# Substitutions in a minibinder against adenine phosphoribosyltransferase

The target was adenine phosphoribosyltransferase from the Bacteroidota/Chlorobiota group.

Target sequence: MNYKDYIDNVQDYPHKGILFRDIQPLLSNYEIFSSAISDMMKLIDIDNADYLIGIESRGFIFSSSMALKSGLGNKMIRKKGKLPNKQIVSLSYNTEYSSDTIEMKYGSGKVIIVDDVYATGGTMKASIQLAIKAGFEVIDTICLIDIGLMKKHKTKCLIYY

Starting minibinder sequence: GLEDLSDEEILELRDRIFKDLKAFLTELLDEHGVDLTSSDVSTLVIYLMEVVDVDEDGFIEEEVKEVYESPEFQELVEILKERKKKQQ

In silico complex, binder last:
Amino acid sequence: MNYKDYIDNVQDYPHKGILFRDIQPLLSNYEIFSSAISDMMKLIDIDNADYLIGIESRGFIFSSSMALKSGLGNKMIRKKGKLPNKQIVSLSYNTEYSSDTIEMKYGSGKVIIVDDVYATGGTMKASIQLAIKAGFEVIDTICLIDIGLMKKHKTKCLIYY
Amino acid sequence: GLEDLSDEEILELRDRIFKDLKAFLTELLDEHGVDLTSSDVSTLVIYLMEVVDVDEDGFIEEEVKEVYESPEFQELVEILKERKKKQQ
């Protein structure tokens, strides 16, 4: 299965210097999408997890699909202000371009954190910190795509550029 | 490089690095008198694998020590120490 055939690459979108990886062709093809989910699940220790955690927004697609296929619960890491202000933990972090805040509800259990694209790793680093602060035991992480920016495979990915 | 490895070879490499990093972090924690559960140490190793450069040659111990001493890492350690106290 060549997943790259189902990803459209858009240079300088939305801004100069950004190579946007459009995953819509992958998502809209049931056979390819189903295969990608199954292959991602093979890369992680899903049998030892209690929950999947998806990172807003496209991470939700992959975490929820894996949760349904594996019989696990699904949880969300959201951007600032998207959760009701009850029993939440927040973390602010800086990127080269901006300051971002992510949030999630407190909980417990073994979790795997899931996103769509790995770029610098800043989002995944912050998500691991947030999940620990929230009370979870983080046992694994995964993304669909590593865009090749860091030249090292820090988080597990299905597709490497 | 890593791009020349199969998915199974990448997983085996990461598993080996994970175990080595866990052993090293356990030694650092012991040296500093920090007593955490094996599960909590493993969670910290997941964080370390994200922030420390790892490759087919492993990791650099001085980089791990620098991350260990960082305010961000020490905050996580304190959270886990408090969590362990509440479980007792």

All structures and binding effects were predicted computationally, not measured.

## Helix 2 and its neighbors

In round 1, putting T43S+I46L into the binder raised its predicted affinity. On binder helix 2, Ser43 preserved threonine's packing on target Ile132 and Val138 and its hydrogen bond to the Val138 backbone. Leu46 stayed on target Val138 and Ile139 but exchanged Ile128 for Asp140. Elsewhere, binder Leu11 gained target Tyr160, while binder Tyr47 and Glu50 left Ile128 and binder Asp53 lost its salt bridge to target Lys154. The helix may have settled more favorably against the target strand, although neither substitution was tested alone. This variant became the parent sequence.

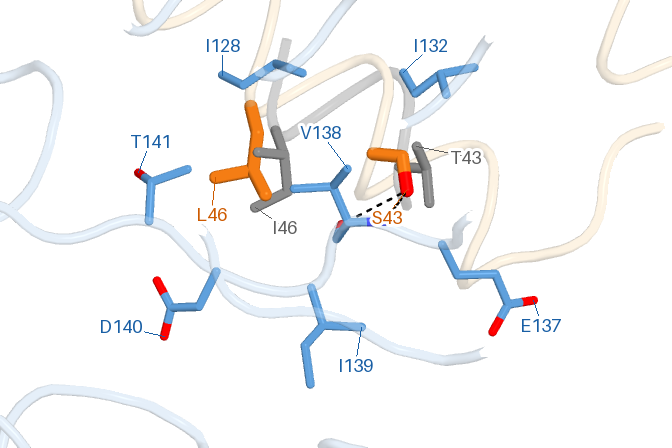
T43S+I46L near target Ile128, Ile132 and Glu137 to Thr141, with old side chains gray, new ones orange and target residues blue. In every panel, a dashed line is a polar contact in that particular model; some don't hold up in repeat predictions, and the text doesn't count them.

In round 2, Y47W+M49F+R83L was likely a major setback, and no reliable complex was modelled. In the parent, binder Tyr47 packed on target Lys125 and Gln129, and the binder Met49 backbone bonded to target Lys154. Arg83, on binder helix 4, hydrogen-bonded to the target backbone at Ile132, Gly135 and Phe136. Leucine cannot supply those bonds, and the larger rings may also have fitted poorly.

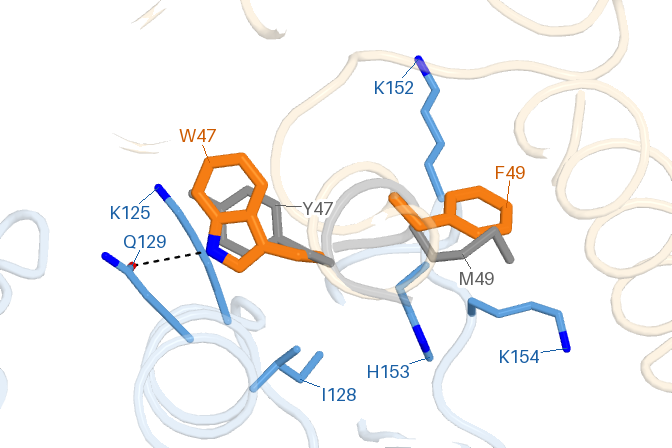
Y47W+M49F near target Lys125, Ile128, Gln129 and Lys152 to Lys154.

In round 3, D7V+R14T shifted predicted binding sharply for the worse. On binder helix 1, Val7 still packed on target Tyr160, as aspartate had. Arg14 had lain against target His153, Lys154 and Lys156 and bonded to the Lys154 backbone, whereas Thr14 reached only His153. The lost reach plausibly outweighed any relief from removing a positive charge beside Lys156.

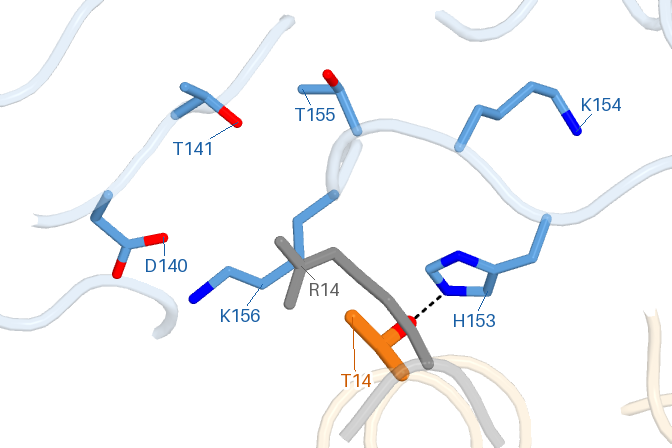
R14T near target His153 to Lys156.

In round 4, the modelled grip of the L46V+E50D variant loosened greatly. Both helix 2 side chains became shorter, and Val46 lost target Asp140. Asp50 kept a hydrogen bond to target Thr155 and picked up Ile128, but gave up glutamate's bond to target Tyr118 and its packing on Tyr118, Met124 and Lys125. Binder helix 1 also lost its packing on target Tyr160. A new salt bridge from binder Asp55 to target Lys152 apparently did not compensate.

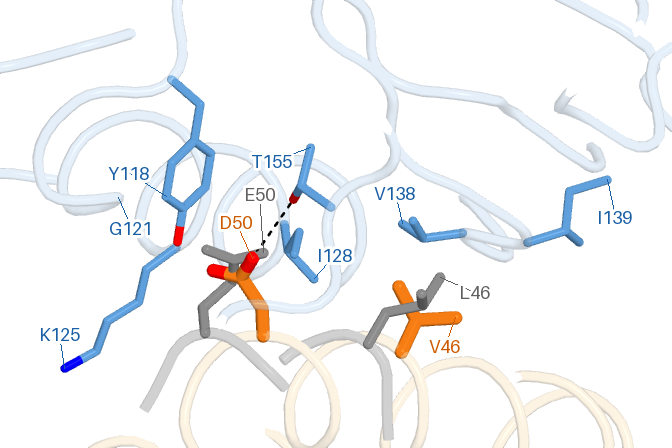
L46V+E50D near target Tyr118, Lys125, Ile128, Val138, Ile139 and Thr155.

Round 5 tested S43N+V52W: a much worse binder by prediction, with no dependable placement on the target. Binder Ser43 had sat against target Ile132 and Val138, where asparagine may have been too large. Binder Val52, in a loop, had bonded to target Lys154 through its backbone, an arrangement that tryptophan could have disturbed. The parent from round 1 was retained.

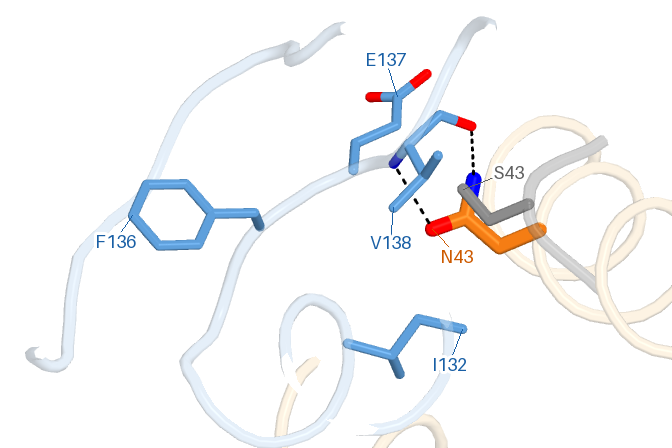
S43N near target Ile132 and Phe136 to Val138.

## Contacts around target Lys156, Glu137 and Tyr160

In round 6, R14Y+D40S+K81R appeared favorable to predicted binding. Binder Tyr14 gave up arginine's contact with target His153 and its backbone bond to target Lys154, but packed along Lys154, Thr155 and Lys156 without bringing a like charge. Binder Asp40 had sat near the similarly negative target Glu137, whereas Ser40 hydrogen-bonded to it through both side chain and backbone. Binder Thr37 also gained a bond to Glu137, Ser43 paired its backbone with target Val138, and Leu46 reached target Thr141. Binder position 81 made no lasting contact with either side chain. Relief of charge repulsion at both sites was a plausible explanation, though no substitution was isolated. All three were carried into the new parent sequence.

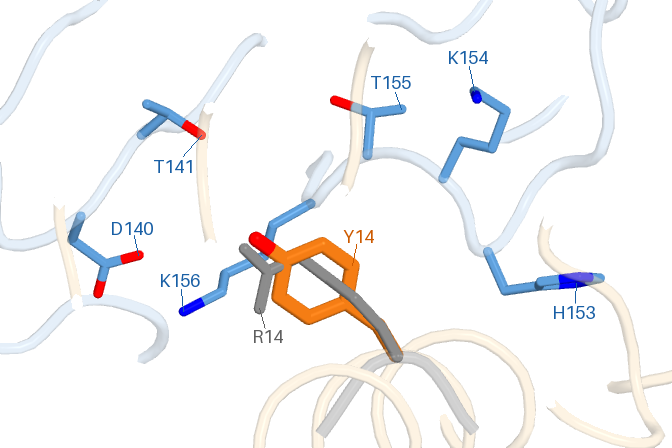
R14Y near target Asp140, Thr141 and His153 to Lys156.

In round 7, introducing I10V+L46M lowered predicted affinity steeply. Binder Ile10 had packed on target His153 and Tyr160, but the smaller valine only grazed Tyr160. Binder Asp7 and Leu11 also left that ring, and Thr37 lost its bond to target Glu137. Met46 kept all of leucine's partners, so the contacts pointed toward helix 1 without clearing the methionine.

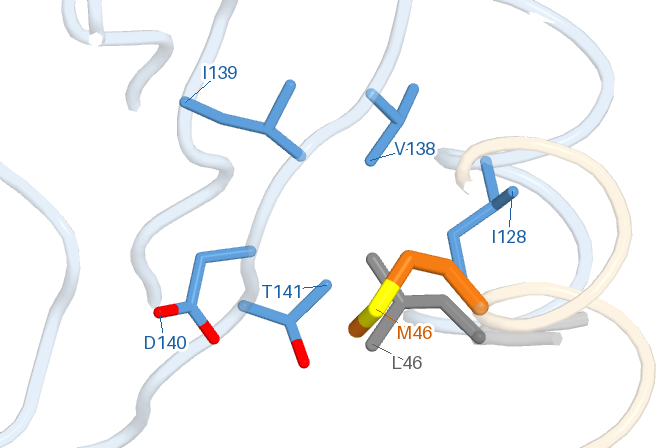
L46M near target Ile128 and Val138 to Thr141.

## Helix 4 and peripheral positions

In round 8, D15E+D55N+E75L was likely a severe setback, and the binder could not be placed with confidence. Binder Asp15 and Asp55 had no stable target partners. Glu75, on binder helix 4, had formed a salt bridge with target Lys133, and its replacement by a nonpolar leucine was the most evident liability.

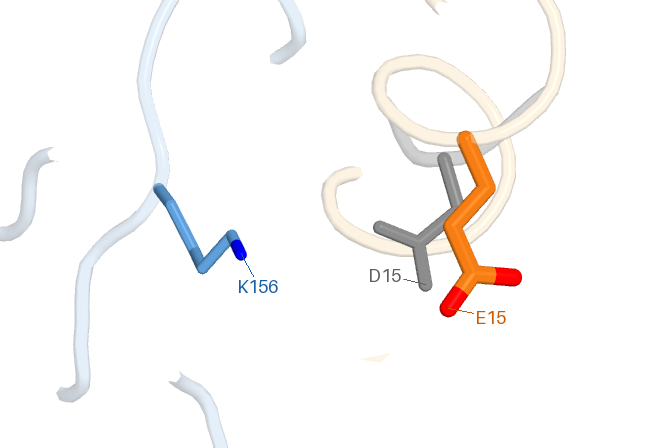
D15E near target Lys156, with the variant overlaid on the parent's pose.

In round 9, D7E+E72G+E75K moved predicted binding strongly in the unfavorable direction, leaving no credible pose. Binder Asp7 had rested on target Tyr160, and binder Glu72 had only brushed target Lys125 and Gln129. Lys75 would replace the salt bridge to target Lys133 with a like-charge pair, while Gly72 may have destabilized helix 4.

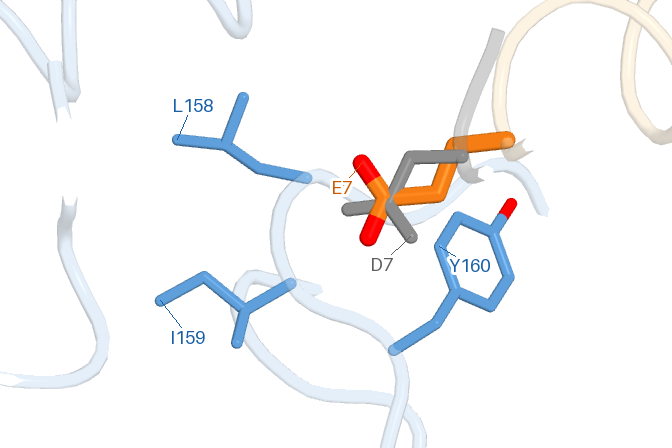
D7E near target Leu158, Ile159 and Tyr160.

## Binder position 50 and the surrounding surface

In round 10, the E50A+E56W variant had a far looser predicted grip. Binder Ala50 retained packing on target Lys125 but lost Met124 and Tyr118, including the hydrogen bond. Binder Ser40 lost its backbone bond to target Glu137, and Leu46 left target Thr141. Loop position 56 had no persistent target contact before or after, which suggested that truncating Glu50 was the larger cost.

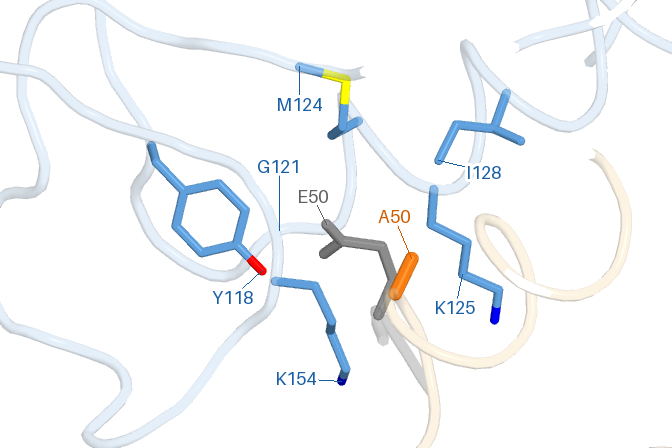
E50A near target Tyr118, Met124, Lys125, Ile128 and Lys154.

Round 11 tested D15Y+S40R+I79M: a far weaker predicted binder, lacking a well-defined complex. Binder Asp15 had been free of steady contacts, Ile79 had packed on target Lys133, and Ser40 had bonded to target Glu137. Arginine could in principle pair with that glutamate, but may have been too bulky for such a close approach.

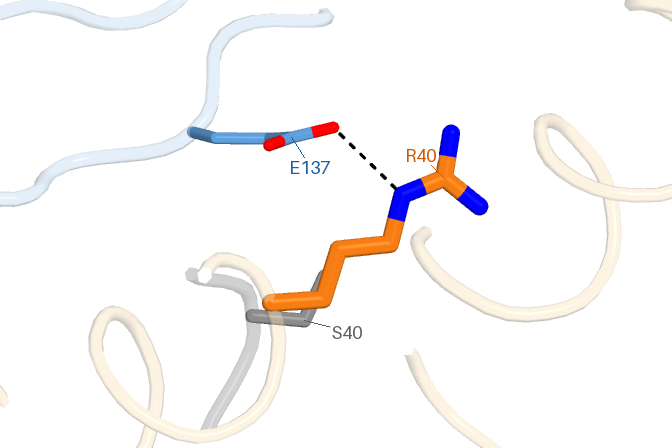
S40R near target Glu137.

In round 12, E50K+L76Q seemed highly unfavorable to binding, as the prediction settled on no reliable pose. Binder Lys50 would bring a positive charge beside target Lys125 and could not accept a hydrogen bond from Tyr118. Binder Gln76 would put a polar amide where leucine had packed on target Gln129 and Ile132. Either could have caused the loss.

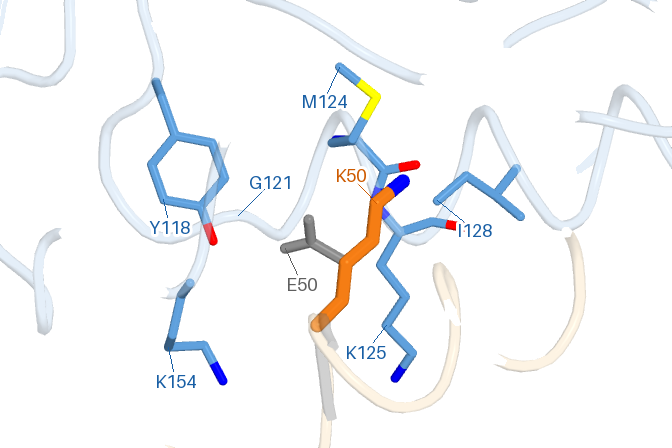
E50K near target Tyr118, Met124, Lys125 and Lys154, with the variant overlaid on the parent's pose.

In round 13, placing M49Y+D55L in the parent sequence cut predicted affinity sharply and left the binding geometry uncertain. Binder Met49 had made only marginal contact with target Lys154, and loop residue Asp55 had made no steady contact. The interface contacts did not explain this result.

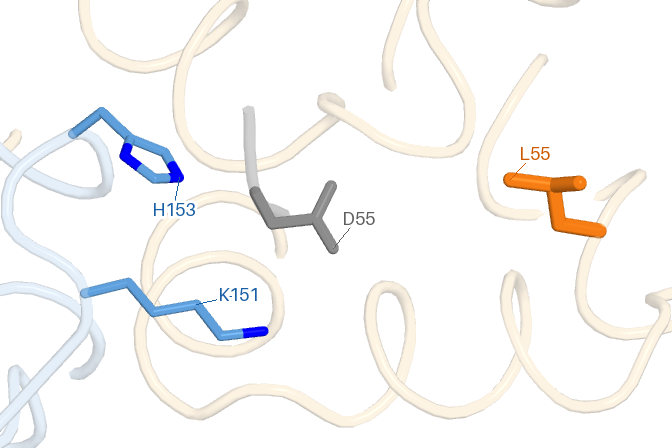
D55L near target Lys151 and His153, with the variant overlaid on the parent's pose.

In round 14, I10L+T37L+E50Y was likely a large step backward, with no trustworthy complex modelled. Binder Leu37 could not reproduce threonine's hydrogen bond to target Glu137, and Leu10 changed the shape that had rested on target His153 and Tyr160. Binder Tyr50 may have crowded the site that glutamate occupied beside target Tyr118, Met124 and Lys125.

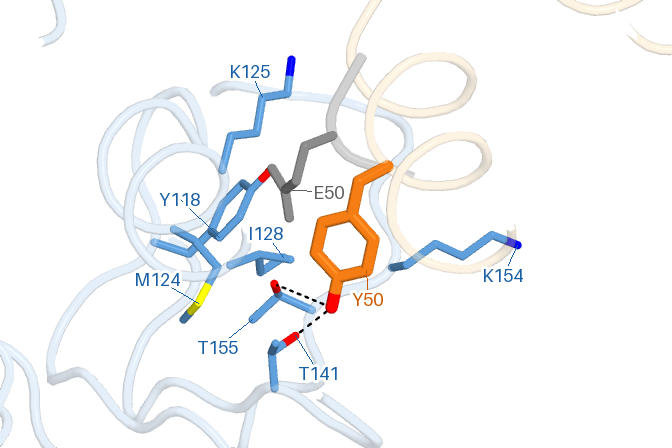
E50Y near target Tyr118, Met124, Lys125, Ile128 and Thr155.

## Contacts near target Val138 and the C-terminal segment

In round 15, S43F+V54Q shifted predicted binding very unfavorably, and no convincing pose emerged. Binder Phe43 lacked the hydroxyl that had bonded to the target Val138 backbone, and its ring probably could not fit where the two backbones met. Gln54 replaced a binder loop valine that had packed on target Lys154.

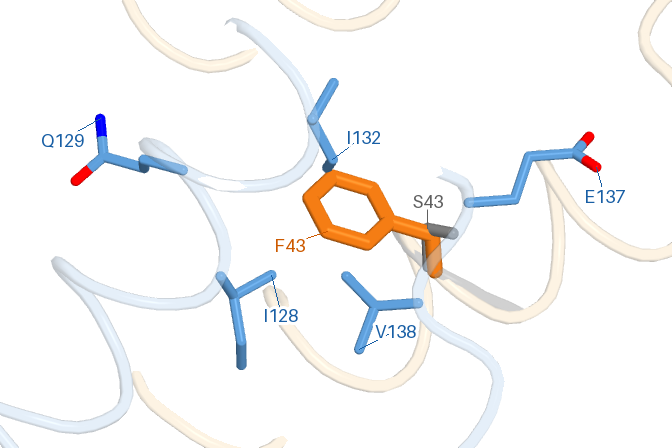
S43F near target Ile128, Ile132 and Val138, with the variant overlaid on the parent's pose.

In round 16, the predicted grip of the L11Y+L13A+V51R variant neither tightened nor loosened appreciably. Binder Tyr11 kept leucine's packing on target Leu43 and Tyr160, lost Lys156, and added a hydrogen bond to the target Cys157 backbone. Binder Arg51 packed on target Lys125, as valine had, but introduced a like charge. Binder position 13 stayed out of steady contact, Asp7 left Tyr160, and Leu46 left target Thr141. Gains and losses may have cancelled, and the parent sequence was kept.

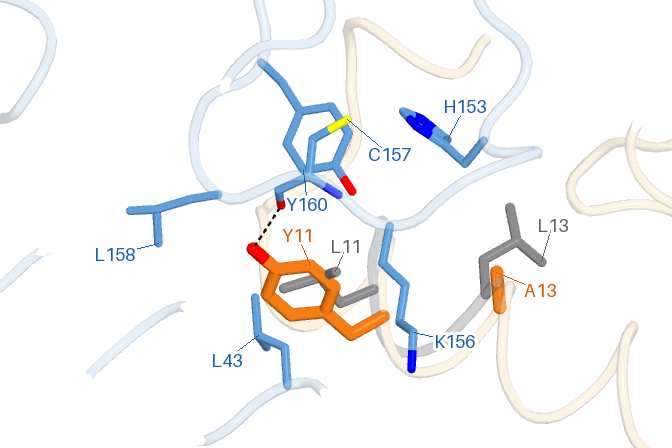
L11Y+L13A near target Leu43, His153, Lys156, Cys157 and Tyr160.

## The resulting interface

The best design was the round 6 variant, carrying R14Y+D40S+T43S+I46L+K81R. It was predicted to bind far better than the starting design, through a confidently modelled interface.

Final sequence: GLEDLSDEEILELYDRIFKDLKAFLTELLDEHGVDLTSSSVSSLVLYLMEVVDVDEDGFIEEEVKEVYESPEFQELVEILRERKKKQQ

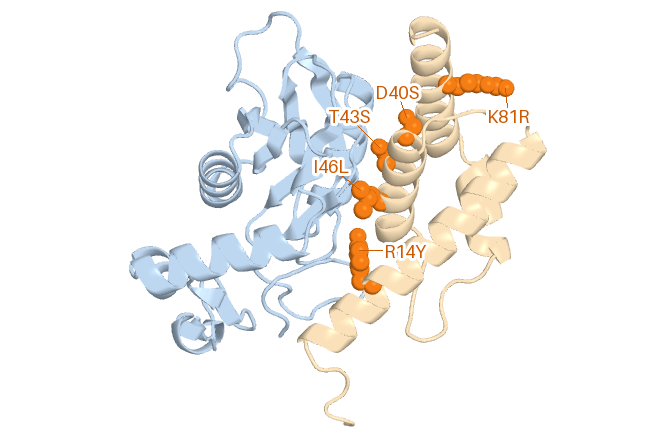
The final complex, with the target pale blue, the binder pale orange and side chains that differ from the start as orange spheres.

Because substitutions were always combined, preferences at single positions remained inferences. On binder helix 2, the predictions favored small hydroxyl side chains at 40 and 43, facing target Glu137 and Val138 and supported by Thr37 in the preceding loop. They also favored leucine at 46 against target Val138 to Thr141, and glutamate at 50, long enough to reach target Tyr118 and Met124. On helix 1, they favored Ile10 and Leu11 against target Tyr160, with tyrosine tolerated at 11, and a large, uncharged side chain at 14 along target Lys154 to Lys156. On helix 4, they favored an acid at 75 for target Lys133, nonpolar packing at 76 and 79, and arginine at 83 to bond with the target backbone.

The predictions argued against added bulk at binder positions 40 and 43, shorter side chains at 10, 14 and 46, and every replacement tried for Glu50 or Glu75. They also gave reason to avoid like charges facing target Glu137, Lys133 and Lys156.